The starting design was a 94-residue minibinder that laid one long helix across a β-sheet of its target, spore-associated protein A from Actinoplanes (possibly a single domain of it). All structures and binding effects here were inferred by computation, not observed.

Target sequence: MLKTRIGAAAVALAAGVTTIATGSAPAIAADVNPYSASAICGSGYSVIDKQVSEGEYYMYLLYNSSNGKNCAVTLKQANLGTKTLTDVYLIGQKNAGAAEDYGKFEYYAGPVYLYAPNECIQWGGFATVGGSTYYYNSPWEHCG

Starting binder: NTSKFLFSTLKRLVKEGKLDEKAKEELMKEVFEDEEDKETYEEVKGKPLDEQLEAIAEALAESIETEEDLPIVLLAIYEIAEEYGGFDDDDDVN

Computed backbone of the complex, before any changes:
């Protein structure tokens, strides 16, 4: 039954992950997320990585060289202003621990922060559109 | 590390009132469903809550065949929590 529920979620996610970019013009200003990952993470954070699923989410990984911390944010790209299940996390491979922000959010999940010097991290999350959930999970990366 | 992350996730959901006893029991049934798991299920069910959550997290982490599946496992946890315990929209302000 666990395999069935996980398998059903995986099938739903796979079916919902397919994005047709042919409608990019209908991505009107009303669907543009007004928040910036840099502003959410705060002063000193710069984007170092990004994962995009057009029409569903933009996920950002940021780094602050002054304090050595990573920051992650999931920006919704659909259902702006409506609470939908949204998630973002950072996980350290060794001893840094983890941080996650999940919930029914109007615009974004995060910021989450992780101090992980000399250690690989994994980051990702999900956003929900039309009853389907679209997700990302990075490889272990950014190991410095 | 995945197991520790999932354990902390389950603990947080319980603390927030989003994973109640019924949702936890459903998760236990999902994780320890097979006939050969029935003894483990009964052993875990008799333990303190934190030990039950830790056992669930370990089993979930072991069920992940690729690291890319972590969000799928998280989603399954959140769906079970919503179905039996429920999320409250007023808890989130983003």
């Amino acid at each position: 039954m666990l395999k069935t529920r996980i398998g059903a979620a995986a099938v739903a996610l796979a079916a919902g992950v397919t994005t047709i970019a042919t409608g990019s013009a209908p991505a009107i200003a009303a669907d543009v997320n007004p928040y910036s990952a840099s502003a959410i993470c705060g002063s000193g954070y710069s984007v170092i990585d990004k994962q995009v699923s057009e029409g569903e989410y933009y996920m950002y990984l940021l780094y602050n060289s002054s304090n050595g911390k990573n920051c992650a944010v999931t920006l919704k790209q659909a259902n702006l202003g409506t609470k939908t299940l949204t998630d973002v996390y950072l996980i350290g491979q060794k001893n840094a621990g983890a941080a996650e922000d999940y919930g029914k959010f109007e615009y974004y999940a995060g910021p989450v922060y992780l101090y992980a010097p000399n250690e690989c991290i994994q980051w990702g999350g999900f956003a929900t559109v039309g009853g389907s959930t679209y997700y990302y999970n990075s490889p272990w990366e950014h190991c410095g | 590390n995945t197991s520790k992350f999932l354990f902390s996730t389950l603990k947080r959901l319980v603390k927030e009132g989003k994973l109640d006893e019924k949702a936890k029991e459903e998760l236990m049934k999902e994780v320890f469903e097979d006939e050969e798991d029935k003894e483990t299920y009964e052993e875990v069910k008799g333990k303190p809550l934190d030990e039950q959550l830790e056992a669930i997290a370990e089993a979930l982490a072991e069920s992940i065949e690729t690291e890319e599946d972590l969000p799928i496992v998280l989603l399954a946890i959140y769906e079970i929590a919503e179905e039996y315990g429920g999320f409250d929209d007023d808890d989130d302000v983003n």

Along that helix, the fifth, binder Leu70 and Leu74 lay against target Tyr89, Pro71 and Ile72 against target Tyr135, and Leu75 against target Phe126 and Thr133. Binder Tyr78 hydrogen-bonded to target Glu100. The first helix sat alongside, while the acidic C-terminal tail ran past target Lys104, Phe105 and Tyr108. Mutations were always in the binder, and each trial was compared with the parent, the best design up to that point.

The first trial, R12A/L70H, changed a first-helix arginine that paired with target Glu100 and a leucine resting on target Tyr89. It was predicted to be severely damaging, and no reliable pose emerged. Losing the salt bridge or putting a polar ring on a hydrophobic patch could each have been responsible.

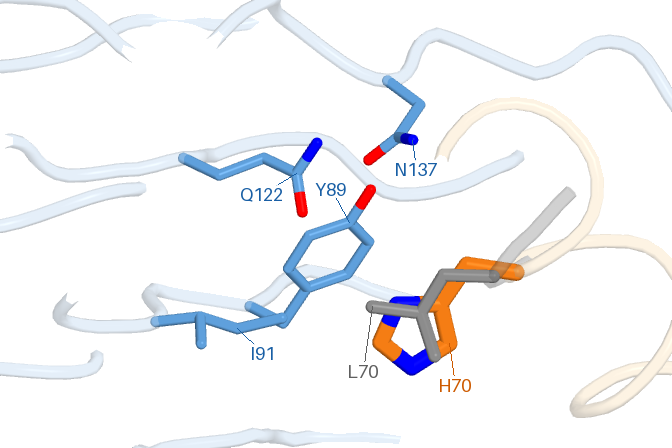
L70H near target Tyr89, Ile91 and Asn137, with the old side chain gray, the new one orange and target residues blue. Each close-up shows one of several predicted models, with close polar atoms joined by dashes; some don't hold up in repeat predictions, and the text doesn't count them.

L70I/L74M exchanged both leucines that covered target Tyr89. This came out far behind in the prediction, again without a credible pose. Both replacements were hydrophobic, so the patch may have depended on leucine's shape at one or both positions.

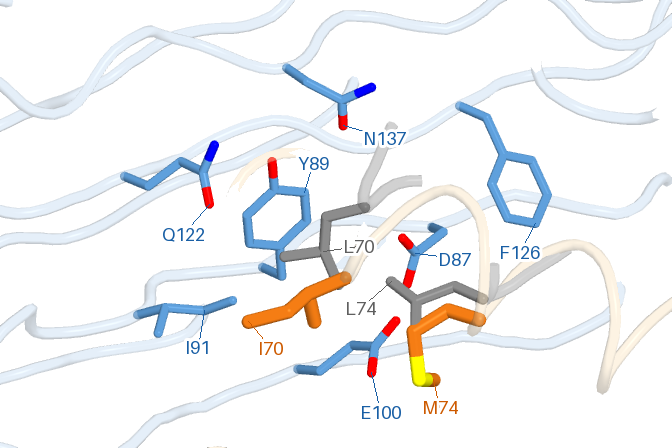
L70I/L74M with target Tyr89, Ile91 and Phe126.

I72Y put an aromatic ring where isoleucine had touched target Tyr135. The mutation was predicted to be neutral and was not kept. The tyrosine still met Tyr135 and also reached target Ala10, with no evident gain.

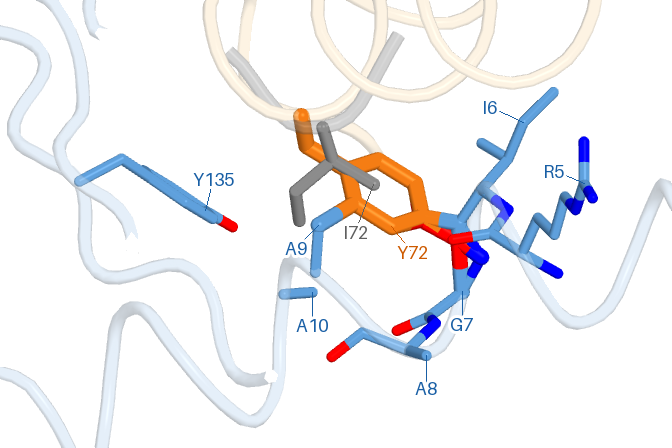
I72Y with target Ala10 and Tyr135.

F5A removed the first-helix ring that lay against target Tyr89, Ile91, Ala98 and Glu100. The prediction was strongly deleterious, and the binder could no longer be placed with confidence. A methyl group presumably could not cover the surface the ring had buried.

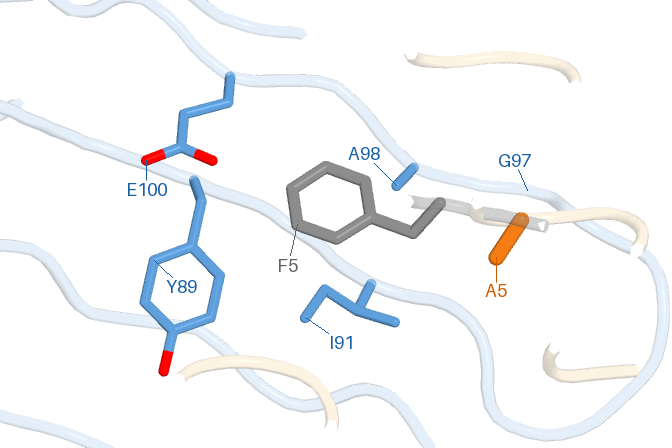
F5A with target Tyr89, Ile91, Ala98 and Glu100.

In T9R/E30N, the first-helix threonine had only grazed target Glu100, and the second-helix glutamate had only grazed target Arg5. The pair came out behind in the prediction. Binder Arg9 lay against target Tyr102 and formed a salt bridge to Glu100, but binder Arg12 lost its own, suggesting that the arginines competed. Asn30 stayed marginal and had no charge to offer Arg5.

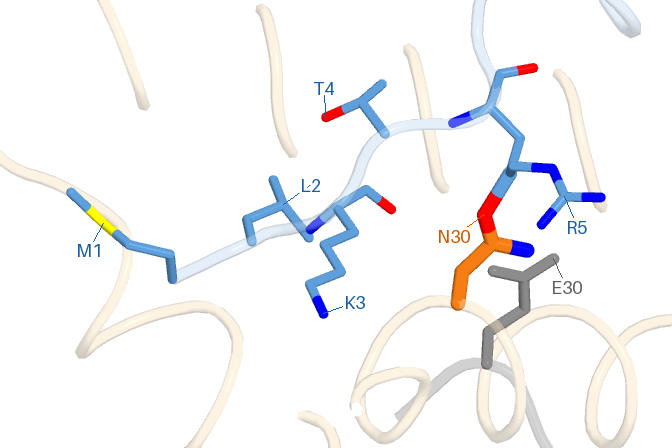
E30N with target Lys3, Thr4 and Arg5.

E30D shortened that same glutamate at the fringe of target Arg5. It was predicted to be tolerated, without displacing the parent. Asp30 formed a salt bridge with Arg5, and binder Tyr78 settled against target Glu100. An exposed ion pair may have earned little more than it cost in lost hydration.

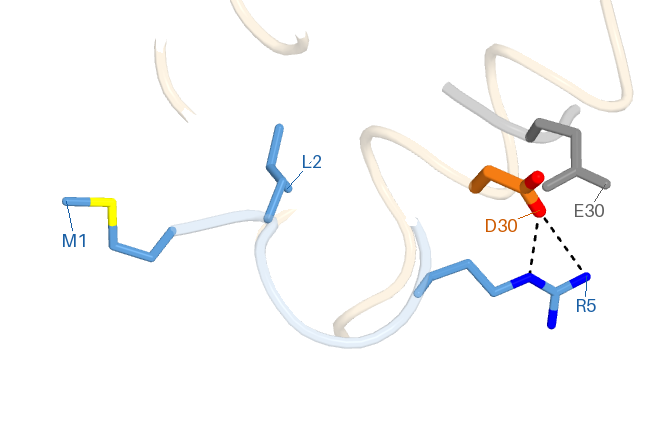
E30D with target Met1, Leu2 and Arg5.

I72T/D92K altered the isoleucine on target Tyr135 and a tail aspartate lying on target Phe105. Predicted to be beneficial, it became the new parent. Thr72 and Lys92 kept those contacts, and the lysine added a salt bridge to target Asp101. Binder Glu30 also gained a hydrogen bond to the backbone of target Arg5. Reversing the charge near Asp101 made chemical sense, though neither mutation was tested alone.

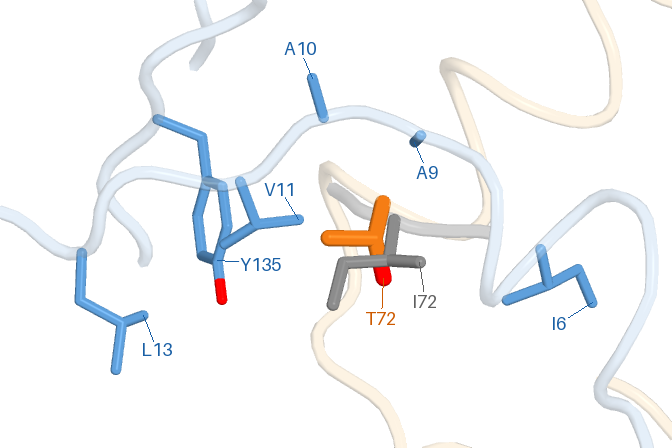
I72T with target Ile6, Ala10 and Tyr135.

F5L/E30N changed the ring, now on target Ile91, Ala98 and Glu100, and the glutamate bonded to target Arg5. The combination was predicted to be damaging. Leu5 reached only Ala98, while Asn30 touched Arg5 and target Ile6 but lacked the hydrogen bond. Reduced coverage at position 5 would fit the alanine result, but Asn30 might also have contributed.

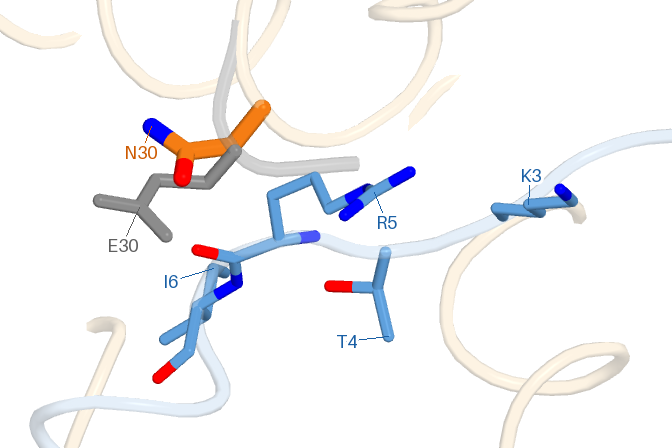
E30N with target Arg5 and Ile6.

Next came E67Q/F87Y, at a fourth-helix glutamate that now just brushed target Met1 and Leu2 and a loop phenylalanine on target Tyr102. The prediction was essentially unchanged, and the parent stayed. Gln67 had no lasting contact, and Tyr87 sat on Tyr102 as before, its hydroxyl apparently adding nothing.

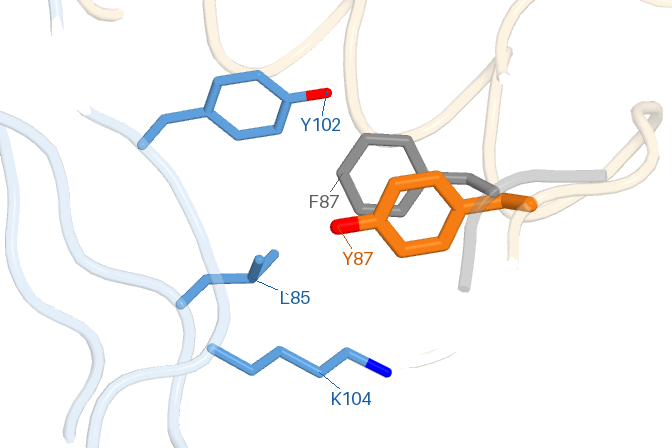
F87Y with target Leu85, Tyr102 and Lys104.

A59S/D89W combined a fourth-helix position off the interface with a tail aspartate salt-bridged to target Lys104. It came out ahead in the prediction and was carried forward. Ser59 stayed clear of the target, while Trp89 gave up the ion pair to lie on target Leu85 and Tyr102. Burying that hydrophobic surface was a plausible gain, although the serine's share was not isolated.

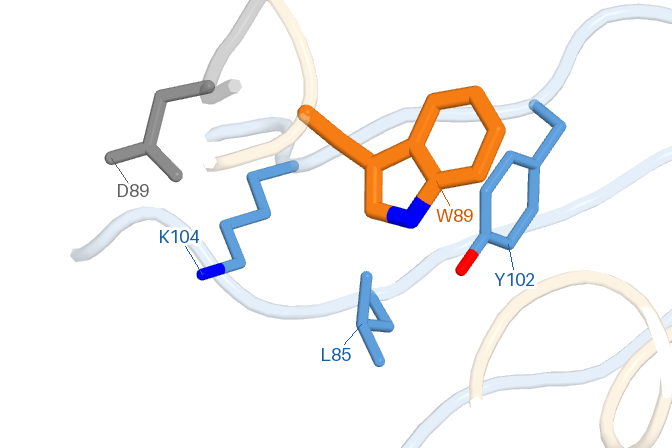
D89W with target Leu85, Tyr102 and Lys104.

R12A/Y78M replaced two partners of target Glu100: the salt-bridging arginine and the hydrogen-bonding tyrosine, which also touched target Tyr102. This was predicted to be deleterious. Ala12 lost touch with the target, and Met78 made only nonpolar contacts with Tyr102 and Phe126. Binder Thr9 picked up a hydrogen bond to Glu100, probably too little to replace both lost partners.

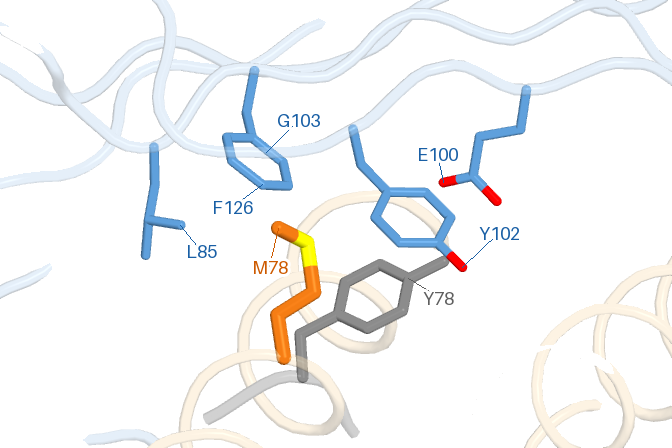
Y78M with target Glu100, Tyr102 and Phe126.

E68Q neutralized a residue in the loop before the fifth helix that had no persistent target contact. The mutation was predicted to be advantageous and joined the parent. Gln68 merely skimmed target Gly7, so its contacts did not explain the gain.

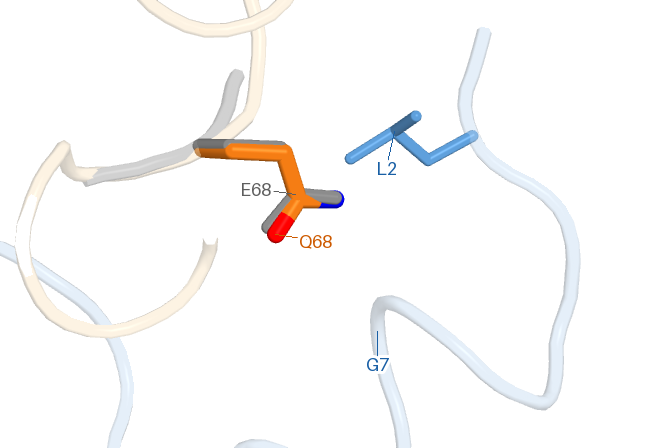
E68Q with target Leu2 and Gly7, the old binder laid onto the new pose.

E67P/T72Y changed a glutamate by then out of contact and the threonine on target Tyr135. It fell far behind in the prediction. Pro67 touched target Asn137 and made a backbone hydrogen bond to it, and Tyr72 kept Tyr135. However, binder Asp69 left Tyr135, Pro71 left target Tyr89, and Arg12 traded its hydrogen bond to target Tyr102 for a Glu100 salt bridge. Proline may have distorted the approach to the fifth helix, or tyrosine may have fitted this parent less well than the starting design.

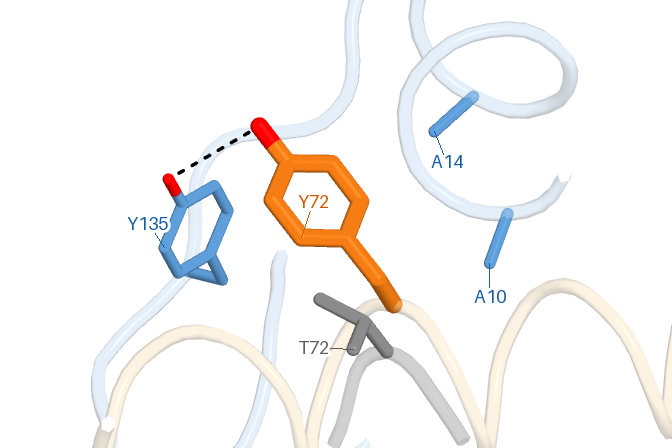
T72Y with target Ala10, Ala14 and Tyr135.

E33A/T72Y paired the same change at the threonine on target Tyr135 with one at a loop glutamate barely reaching target Lys3. The predicted effect was severely damaging. Ala33 made no stable contact, while Tyr72 extended to target Leu13 and Ala14. The added contacts did not explain the loss, and since tyrosine had been tolerated earlier, it could not simply be blamed.

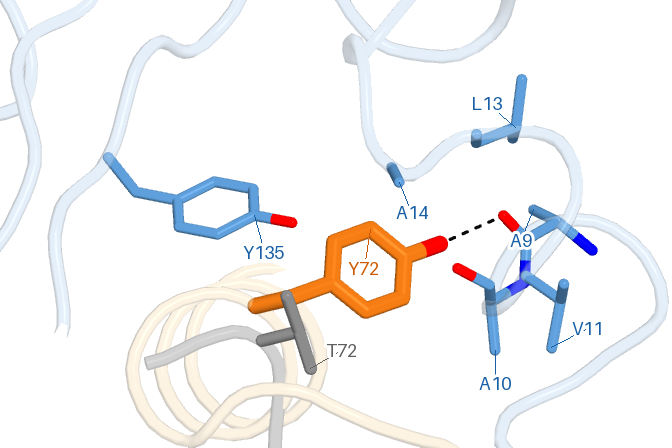
T72Y with target Leu13, Ala14 and Tyr135.

D69K reversed the charge of a loop residue resting on target Tyr135. It was predicted to be strongly deleterious, although Lys69 retained that contact. An aspartate just before a helix often caps it and complements its dipole, so the cost may have arisen within the binder.

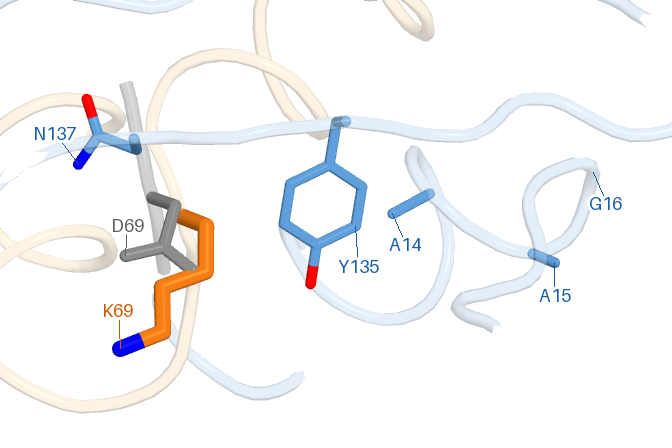
D69K with target Ala14, Tyr135 and Asn137.

E33A/D50E changed the glutamate at the edge of target Lys3 and a fourth-helix aspartate away from the interface. This came out well behind in the prediction, by a large margin. Ala33 still grazed Lys3, and Glu50 made no steady contact. Elsewhere, salt bridges formed to target Glu100 and Lys104, while binder Pro71 left target Gly125, and Arg12 lost its hydrogen bond and Phe87 its contact to target Tyr102. Both trials containing E33A fared badly, hinting at an indirect role for Glu33 without establishing one.

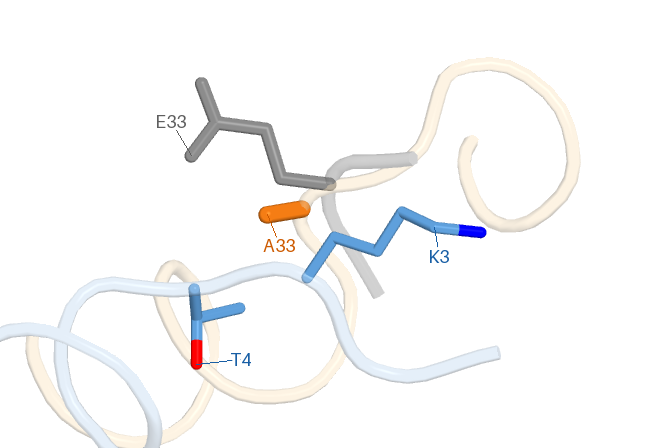
E33A with target Lys3 and Thr4.

W89F shrank the tail tryptophan, which by now spanned target Leu85, Tyr102, Gly103, Lys104 and Phe126. The prediction was heavily damaging. Phe89 reached only Tyr102, and binder Phe87 and Pro71 lost contacts as well. The site appeared to need the breadth of an indole, not just an aromatic ring.

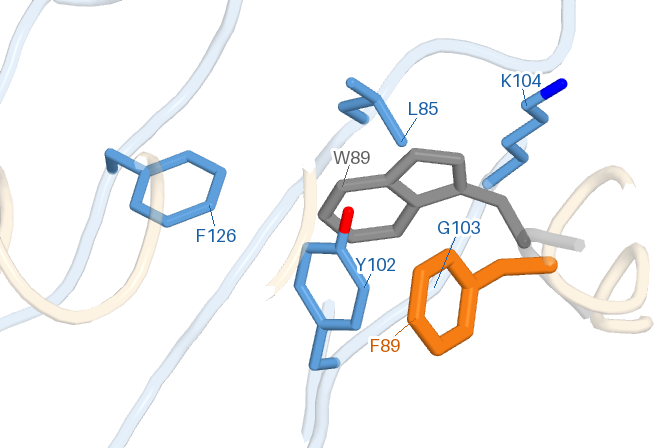
W89F with target Leu85, Tyr102, Gly103, Lys104 and Phe126.

The best design overall was A59S/E68Q/I72T/D89W/D92K, which came out far ahead of the start in the prediction, with a confidently modelled interface.

Final binder: NTSKFLFSTLKRLVKEGKLDEKAKEELMKEVFEDEEDKETYEEVKGKPLDEQLEAIAESLAESIETEQDLPTVLLAIYEIAEEYGGFDWDDKVN

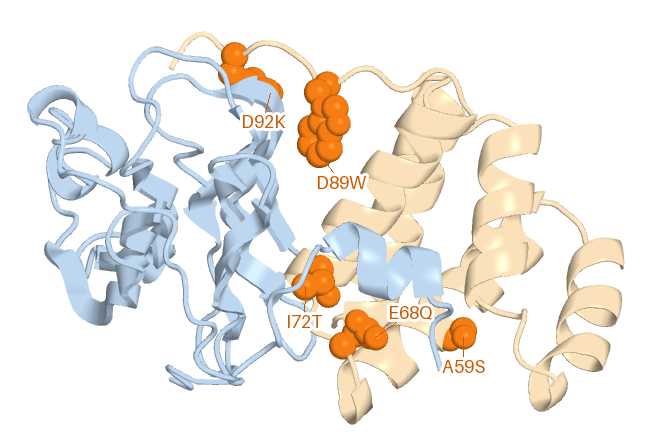
The final complex, with the target pale blue, the binder pale orange and side chains that differ from the start as orange spheres.

The predictions favored broad, well-fitted coverage of the target's sheet. The clearest needs were large aromatics in the binder: Phe5 over target Ile91 and Ala98, and Trp89 across target Leu85, Tyr102 and Phe126. Between them, binder Leu70, Pro71, Leu74 and Leu75 covered target Tyr89, Tyr135 and Phe126, and the leucines at 70 and 74 were best left alone.

Around that core, the favored design kept binder Tyr78 bonded to target Glu100, Arg12 to target Tyr102, and Asp69 ahead of the helix, with neutral Gln68 and small Thr72 nearby. Binder Lys92 faced target Asp101, the tail made backbone hydrogen bonds along target Lys104 to Gly110, and binder Glu30 and Glu83 paired with target Arg5. The predictions argued against shrinking either aromatic anchor or putting lysine at 69 and, less certainly, against Asn30, Ala33 or Ala12. Extra salt bridges were no guarantee of better predicted binding, least of all when they came with lost packing.